The target was the anti-sigma factor antagonist from Actinocrispum wychmicini.

Target sequence: MVSDGEALLLRYRVAPDVDATIVHVTGEIDLSTSTTFADAMTHALAGRTSVVVVDLEDVTFMGSIGLGQLVKAHDRAARSQRFLRIADGTAAAHRAIEVSGLDQVLSVFATVDDAIAG

Starting minibinder sequence: MEEEEEEEEEEELRLLARAVGLDDEYFEELFEIFEAAWDAIASNDPERAREFRREFREELERAARRRR

All structures and binding changes described here came from a computational model, and none was measured.

The first step put phenylalanine in place of the binder's Leu30 and leucine in place of both Ala36 and Phe56, and predicted affinity fell. All three sat at the interface: Leu30 lay against the target's Leu31 and Ile65, Phe56 also leaned on Ile65, and Ala36 grazed Val71 and Lys72. The variant could not be placed reliably on the target, so the cause was unclear, and the starting design remained the template.

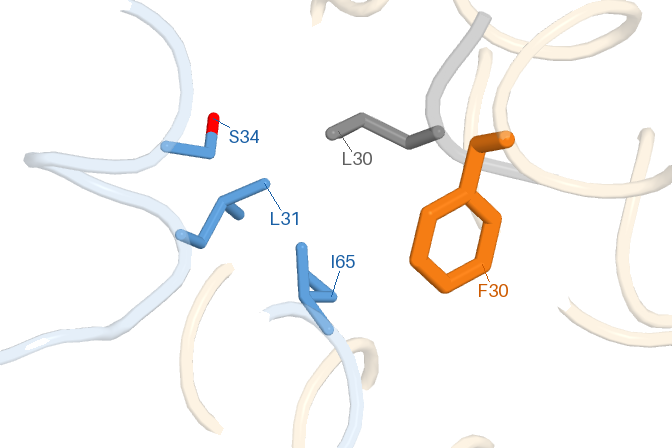
Phenylalanine in place of Leu30 near the target's Leu31, Ser34 and Ile65, with the old side chain gray, the new one orange and target residues blue. Dashes in these pictures mark polar contacts in a single prediction; the text goes by what most predictions agree on, which may be fewer bonds.

Given valine in place of Ile41 and methionine in place of Phe56 and Glu59, the binder was expected to bind worse. Ile41, on the second helix, had rested against the target's Ser100 and Leu102. Glu59, on the third, had hydrogen-bonded to the backbone and side chain of the target's Ser64, a role methionine cannot fill. That was a plausible cost, although no dependable pose emerged to confirm it.

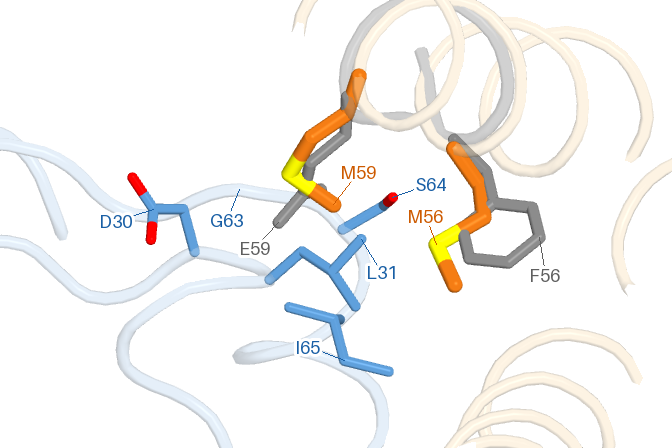
Methionine in place of Glu59 and Phe56, with the target's Leu31, Gly63, Ser64 and Ile65.

Introducing glutamate in place of Leu30, lysine in place of Ala37 and methionine in place of Arg66 hurt predicted binding. The first two mutations brought charges to largely nonpolar surfaces, around the target's Leu31 and Ile65 and its Leu67, Val71 and Leu102. The third removed the group that had hydrogen-bonded to the target's Ser32. Any of them might have mattered, and the binding geometry was again uncertain.

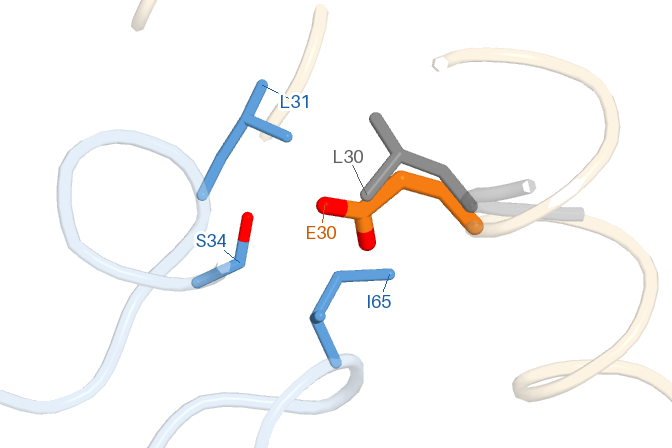
Glutamate in place of Leu30, laid onto the earlier design's pose, beside the target's Leu31, Ser34 and Ile65.

With lysine in place of Arg48, affinity was estimated to be higher than the template's. On the third helix, the arginine had hydrogen-bonded to the backbone of the target's Glu98 and Val99 and lain along Val99 to Gly101. Lysine kept only the packing against Val99. Elsewhere, the binder's Glu59 gained contact with the target's Ile65, while its Asn44 lost a hydrogen bond to Gln104. These contacts did not readily explain the gain. Lys48 was carried into the new template.

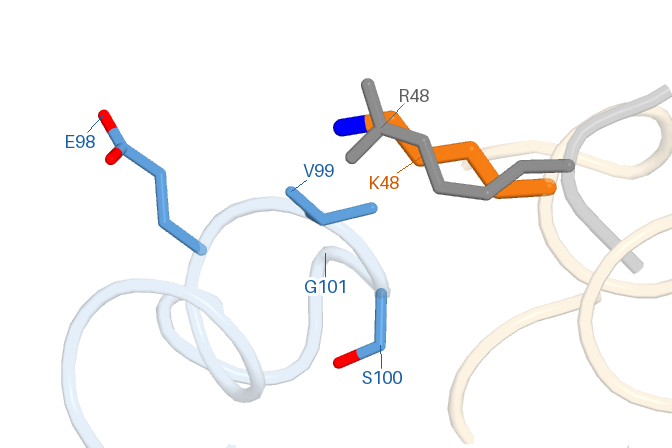
Lysine in place of Arg48, alongside the target's Glu98, Val99, Ser100 and Gly101.

In the presence of threonine in place of Phe56 and lysine in place of Glu59, modelled binding was greatly diminished. Phe56 had covered the target's Ser64 and Ile65, and Glu59 had hydrogen-bonded to Ser64 and the backbone of Leu31. Ser64 lies at the start of a target helix, where exposed backbone amides generally welcome a carboxylate. Lysine would suit that site poorly, but with two mutations and no trustworthy pose this remained an inference.

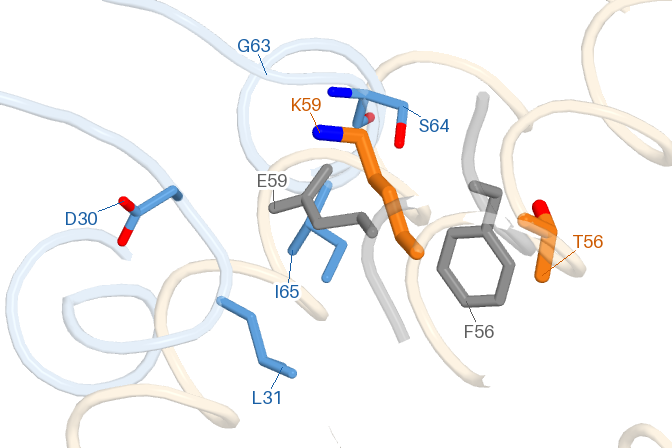
Lysine in place of Glu59 and threonine in place of Phe56, laid onto the earlier design's pose, near the target's Leu31, Ser64 and Ile65.

Scoring leucine in place of Phe52, aspartate in place of Glu59 and glutamate in place of Ala63 suggested much poorer binding. All three lay along the binder's third helix. Phe52 had pressed against the target's Ser64 and Leu67, Glu59 had supplied the hydrogen bonds to Ser64, and Ala63 had just reached Leu31. The model found no convincing arrangement for the variant, so the mutations could not be judged separately.

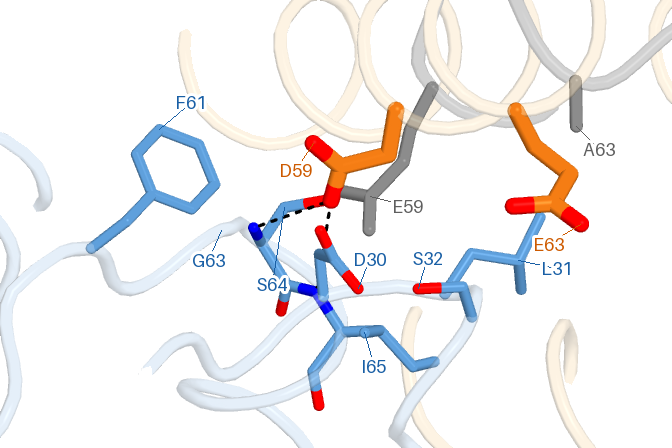
Aspartate in place of Glu59 and glutamate in place of Ala63, with the target's Leu31, Ser32, Gly63 and Ser64.

The next step combined arginine in place of Tyr26 with aspartate in place of Glu59 and glutamate in place of Ala63, and predicted affinity increased. On the second helix, Arg26 kept the tyrosine's hydrogen bond to the target's Ser34 and added one to Thr35. The shorter Asp59 still bonded to Ser64, and Glu63 extended across the target's Leu31 and Ser32. The two acidic mutations were evidently tolerable, which suggested that the previous loss had involved Leu52, the absence of Arg26, or both. All three mutations joined the template.

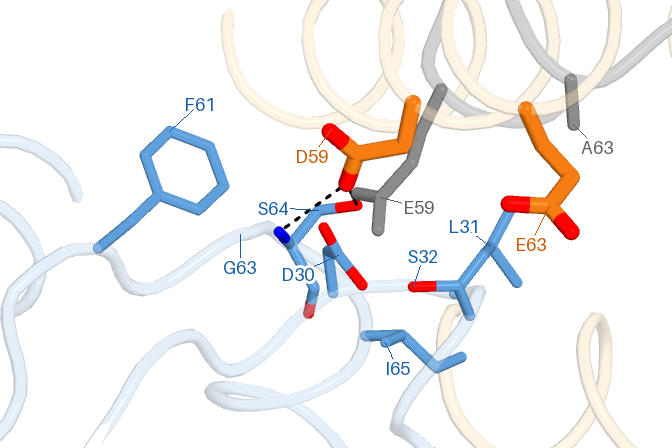
Aspartate in place of Glu59 and glutamate in place of Ala63, shown against the target's Asp30, Leu31, Ser32 and Ser64.

A binder given aspartate in place of Ala36, serine in place of Phe52 and histidine in place of Glu63 was predicted to bind far worse. Ala36 had touched the target's Lys72, but any attraction between that lysine and the new aspartate was apparently not enough. Serine could not replace an aromatic ring against the target's Ser64 and Leu67, and histidine altered the side chain facing Leu31 and Ser32. No reliable pose was available to separate these effects.

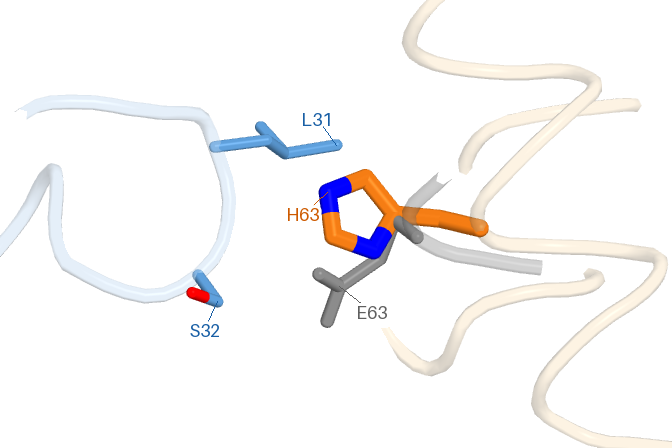
Histidine in place of Glu63, next to the target's Leu31 and Ser32.

On its own, leucine in place of Phe52 hurt computed binding. The leucine still met the target's Ser64 but no longer reached Leu67. The binder's Ile41 and Glu63 also lost their packing against the target's Ser100 and Ser32, respectively, and new contacts from Lys48 did not compensate. Hydrophobicity alone seemed insufficient at position 52, where the ring's size and reach probably mattered. The template kept its phenylalanine.

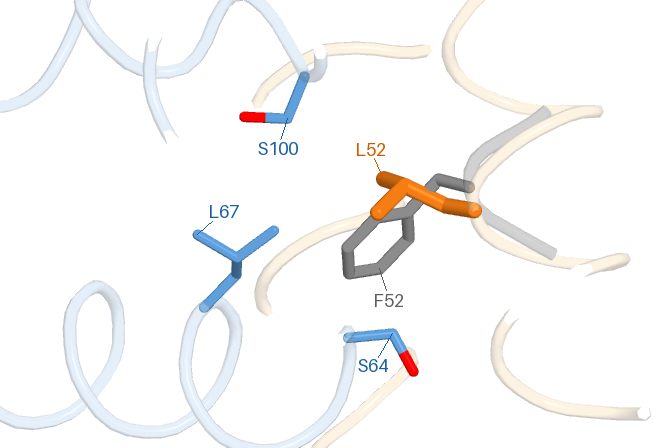
Leucine in place of Phe52, among the target's Ser64, Leu67 and Ser100.

For the variant with threonine in place of both Phe56 and Glu63, estimated affinity was far below the template's. Phe56 had only brushed the target's Ser64 and Ile65, and Thr56 brushed Ser64 alone. Thr63 held on to the target's Leu31 but lost Ser32, while the binder's Phe34 came against Ser64 and Ile65. These shifts looked small for so large a drop. Threonine favors helices only weakly, so two in the third helix may have unsettled it.

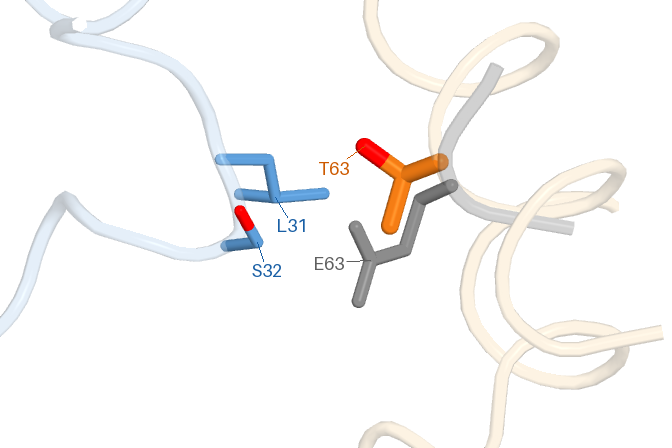
Threonine in place of Glu63, beside the target's Leu31 and Ser32.

With leucine in place of Ala37, binding appeared sharply diminished in the model. From the second helix, the alanine had lightly touched the target's Leu67, Gly68, Val71 and Leu102. Leucine made fuller contact with Ser64, Leu67 and Leu102, but the binder's Asp59 lost its hydrogen bond to the Ser64 side chain, and Ile41 came away from the target's Ser100. The extra bulk probably acted as a wedge, gaining local contact at the expense of the wider fit.

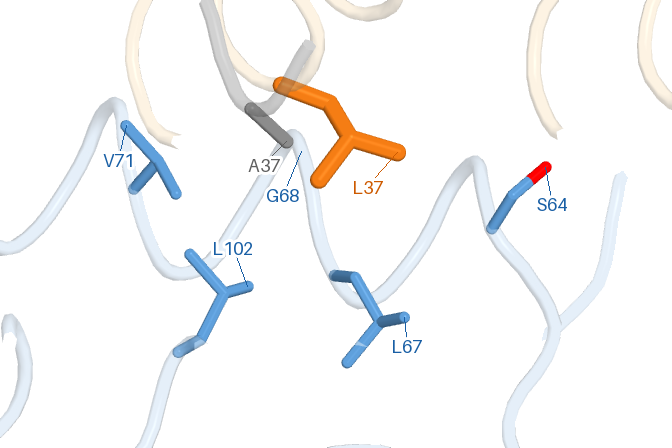
Leucine in place of Ala37, facing the target's Ser64, Leu67, Gly68, Val71 and Leu102.

Scoring tyrosine in place of Asn44 together with glutamine in place of Arg68 suggested better binding. Asn44, on the second helix, had by then only a marginal contact with the target's Gln104, whereas the tyrosine lay firmly against it. The binder's Phe34, Ala37 and Lys48 also settled against the target's Ser64, Leu67 and Gly101, respectively. Position 68, the binder's C-terminus, made no lasting contact before or after. Tyr44 was thus the likelier contributor, though it was not tested alone, and both mutations were carried forward.

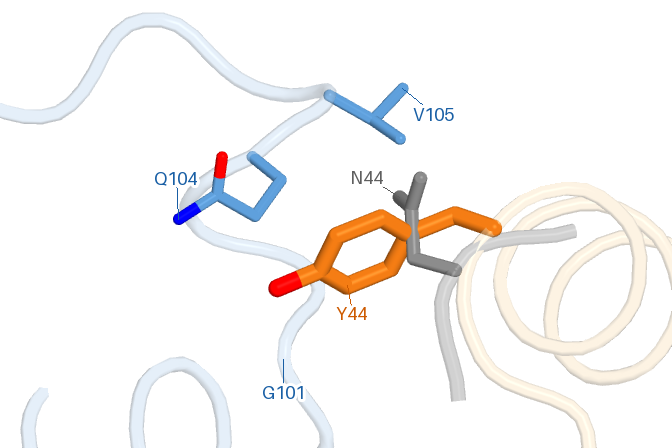
Tyrosine in place of Asn44, with the target's Gly101, Gln104 and Val105.

As a result of isoleucine in place of Leu30 and lysine in place of Arg62, predicted affinity decreased. Ile30 preserved the contacts with the target's Leu31 and Ile65. The clearer change was on the third helix, where Arg62 had formed salt bridges with the target's Glu28 and Asp30 and rested on Phe61. Lysine lost the bridges and only skimmed the ring. A broad, flat guanidinium group probably suited this site better, although contacts from the binder's Arg26, Phe34 and Ala37 were lost too, and isoleucine may have contributed.

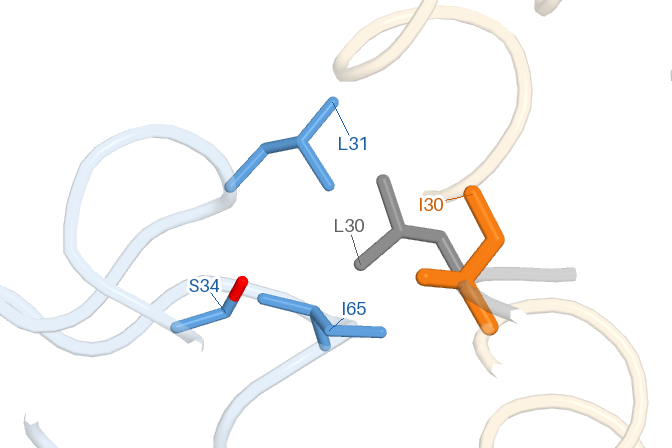
Isoleucine in place of Leu30, near the target's Leu31, Ser34 and Ile65.

Given proline in place of Ala37, the binder was expected to bind much worse. Proline exchanged the alanine's contact with the target's Leu67 for contacts with Gly68, Val71 and Leu102. Along the same helix, Arg26 lost its bond to the target's Thr35, Phe34 left Ser64 and Ile41 left Ser100. Lacking a backbone amide hydrogen, proline probably distorted the helix. Together with the leucine result, this suggested that position 37 needed a small, helix-friendly residue.

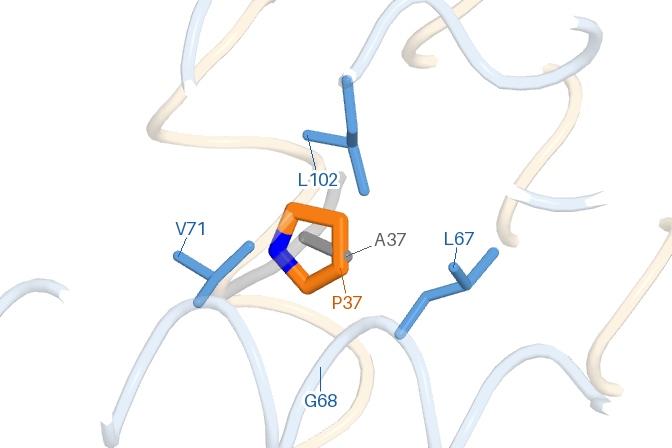
Proline in place of Ala37, opposite the target's Leu67, Gly68, Val71 and Leu102.

Introducing asparagine in place of Leu13, isoleucine in place of Leu22 and lysine in place of Arg66 helped predicted binding. Position 13, on the first helix, stayed clear of the target, and Ile22, in a loop, just grazed its Leu31. Arg66 had bridged to the target's Glu28 and Asp30, whereas Lys66 kept Asp30 and hydrogen-bonded to Ser32. The binder's Glu63 gained a bond to the Ser32 backbone, and Ala36 closed onto the target's Val71. A better fit around Ser32 may have helped, but no mutation was isolated. All three entered the template.

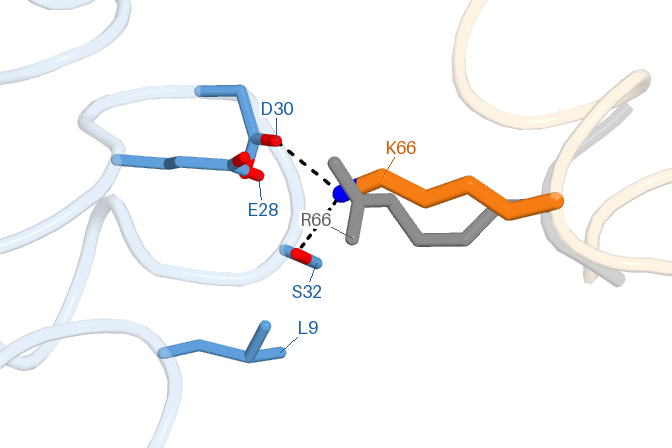
Lysine in place of Arg66, with the target's Glu28, Asp30 and Ser32.

The variant with valine in place of Glu51 and leucine in place of Phe52 and Phe56 had an estimated affinity far lower than the template's. Position 51 made no persistent contact in either form. Phe52 had spanned the target's Ser64, Leu67 and Ser100, but leucine retained only Ser100, echoing its earlier failure to reach Leu67. Leu56, like the phenylalanine before it, scarcely met Ser64, and the binder's Ile41 slid from the target's Ser100 to Gly101.

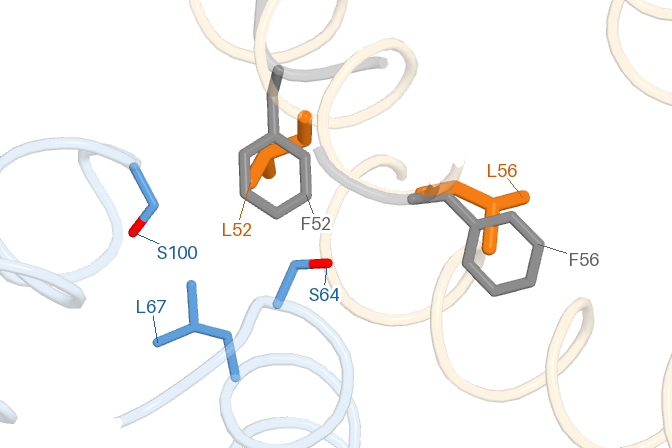
Leucine in place of Phe52 and Phe56, near the target's Ser64, Leu67 and Ser100.

In the presence of valine in place of Glu6 and methionine in place of Glu55, computed binding was diminished. Position 6 lay on the first helix, outside the interface. Glu55 had only grazed the target's Ser64, while methionine lay against both Ser64 and Leu67. The binder's Phe56 gained contact with the target's Ile65, but Phe34, Ala36 and Ala37 lost theirs with Ser64, Val71 and Leu67. Added packing from the third helix may have displaced the second.

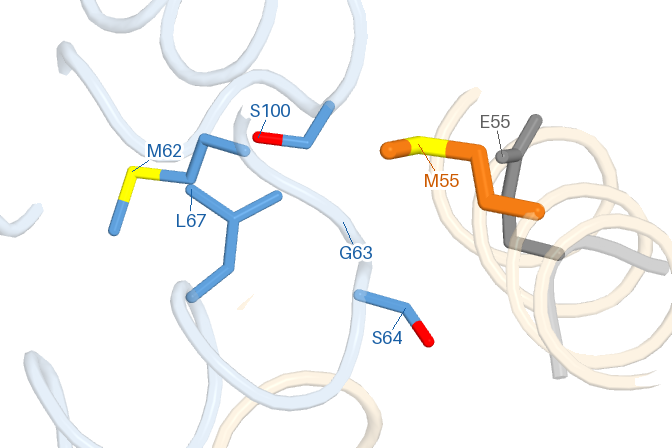
Methionine in place of Glu55, with the target's Met62, Gly63, Ser64, Leu67 and Ser100.

Scoring lysine in place of both Glu9 and Ser43 suggested essentially unchanged binding. These positions, on the first and second helices, had no sustained contact with the target before or after, which probably explained the tolerance. The binder's Ala36 lost contact with the target's Val71, and Tyr44 lost a hydrogen bond to the Gly101 backbone, with little apparent cost. The template stayed as it was.

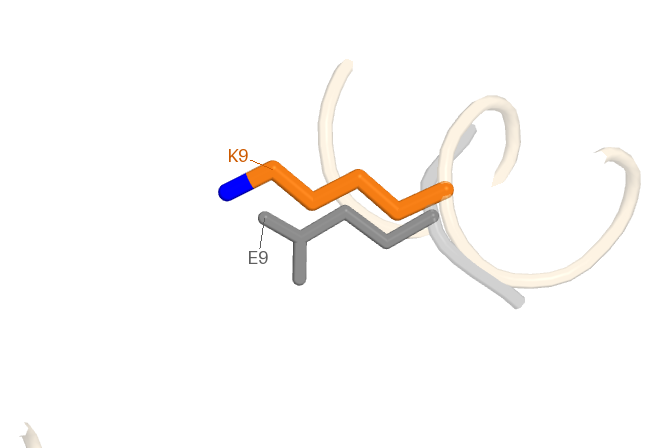
Lysine in place of Glu9, with no target residue close enough to be drawn.

With leucine in place of Phe52 and Phe56, this time leaving Glu51 alone, predicted affinity fell steeply. The earlier loss therefore had not required Val51. Leu52 again kept the target's Ser100 while losing Ser64 and Leu67, and the binder's Ala37 and Tyr44 lost their packing with Leu67 and bond to Gly101, respectively. The drop exceeded that for Leu52 alone, though on a different template. Phe56 may thus have mattered more than its slight contact implied, perhaps by supporting the binder's own helices.

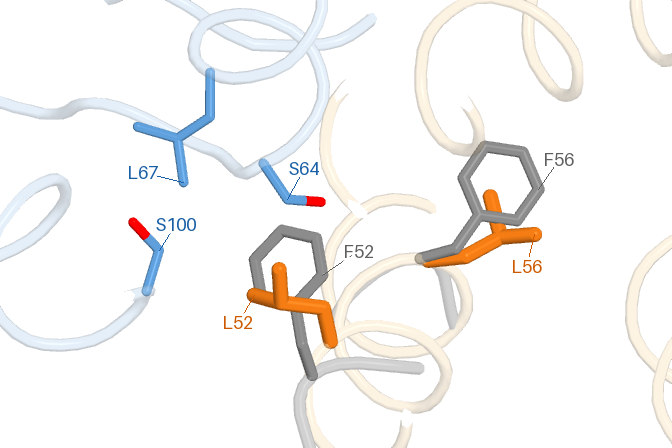
Leucine in place of Phe52 and Phe56, shown with the target's Ser64, Leu67 and Ser100.

The best design overall carried Asn13, Ile22, Arg26, Tyr44, Lys48, Asp59, Glu63, Lys66 and Gln68. It was predicted to bind far better than the starting design, with a confidently modelled interface.

Final sequence: MEEEEEEEEEEENRLLARAVGIDDERFEELFEIFEAAWDAIASYDPEKAREFRREFREDLEREARKRQ

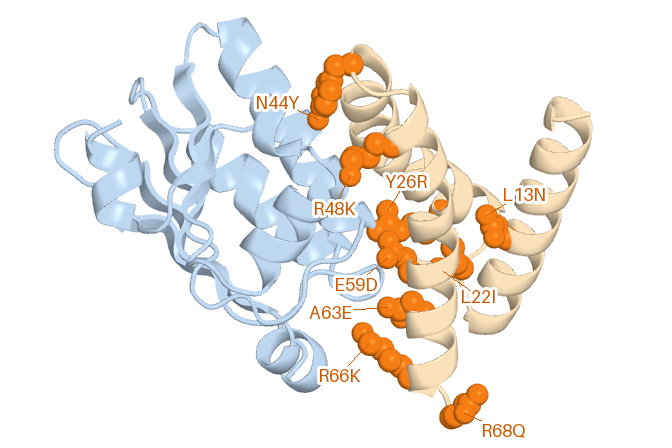
The whole final complex, with the target pale blue, the binder pale orange and side chains that differ from the start as orange spheres.

The predictions favored a close, largely nonpolar fit along the target's helix from Ser64 to Lys72. The binder's Leu30 and Ile33 covered the target's Ile65, Ile41 met Leu102, and alanines at 36, 37 and 40 allowed a close approach. Phenylalanine was preferred at 52, where it reached the target's Leu67. It also seemed worth keeping at 56, since every variant replacing it fared worse, though always alongside other mutations.

Around this core, the favored design paired mostly polar side chains with specific target groups. It had a carboxylate at 59 for the backbone of Ser64 and Ile65, arginine at 62 for Glu28, Asp30 and Phe61, and lysine at 66 for Asp30 and Ser32. Glu63 also engaged the target's Ser32, despite lying near the like-charged Asp30. Arg26 bonded to the target's Ser34 and Thr35, Tyr44 lay against Gln104 and Val105, and lysine outperformed arginine at 48, beside Val99. Most of these choices were tested only in combination.

The predictions argued most directly against bulk or proline at binder position 37 and against shrinking Phe52. More tentatively, they disfavored removing the acid at 59 or the arginine at 62, and adding a packing side chain at 55. Extra local contact tended not to pay when it loosened the fit elsewhere.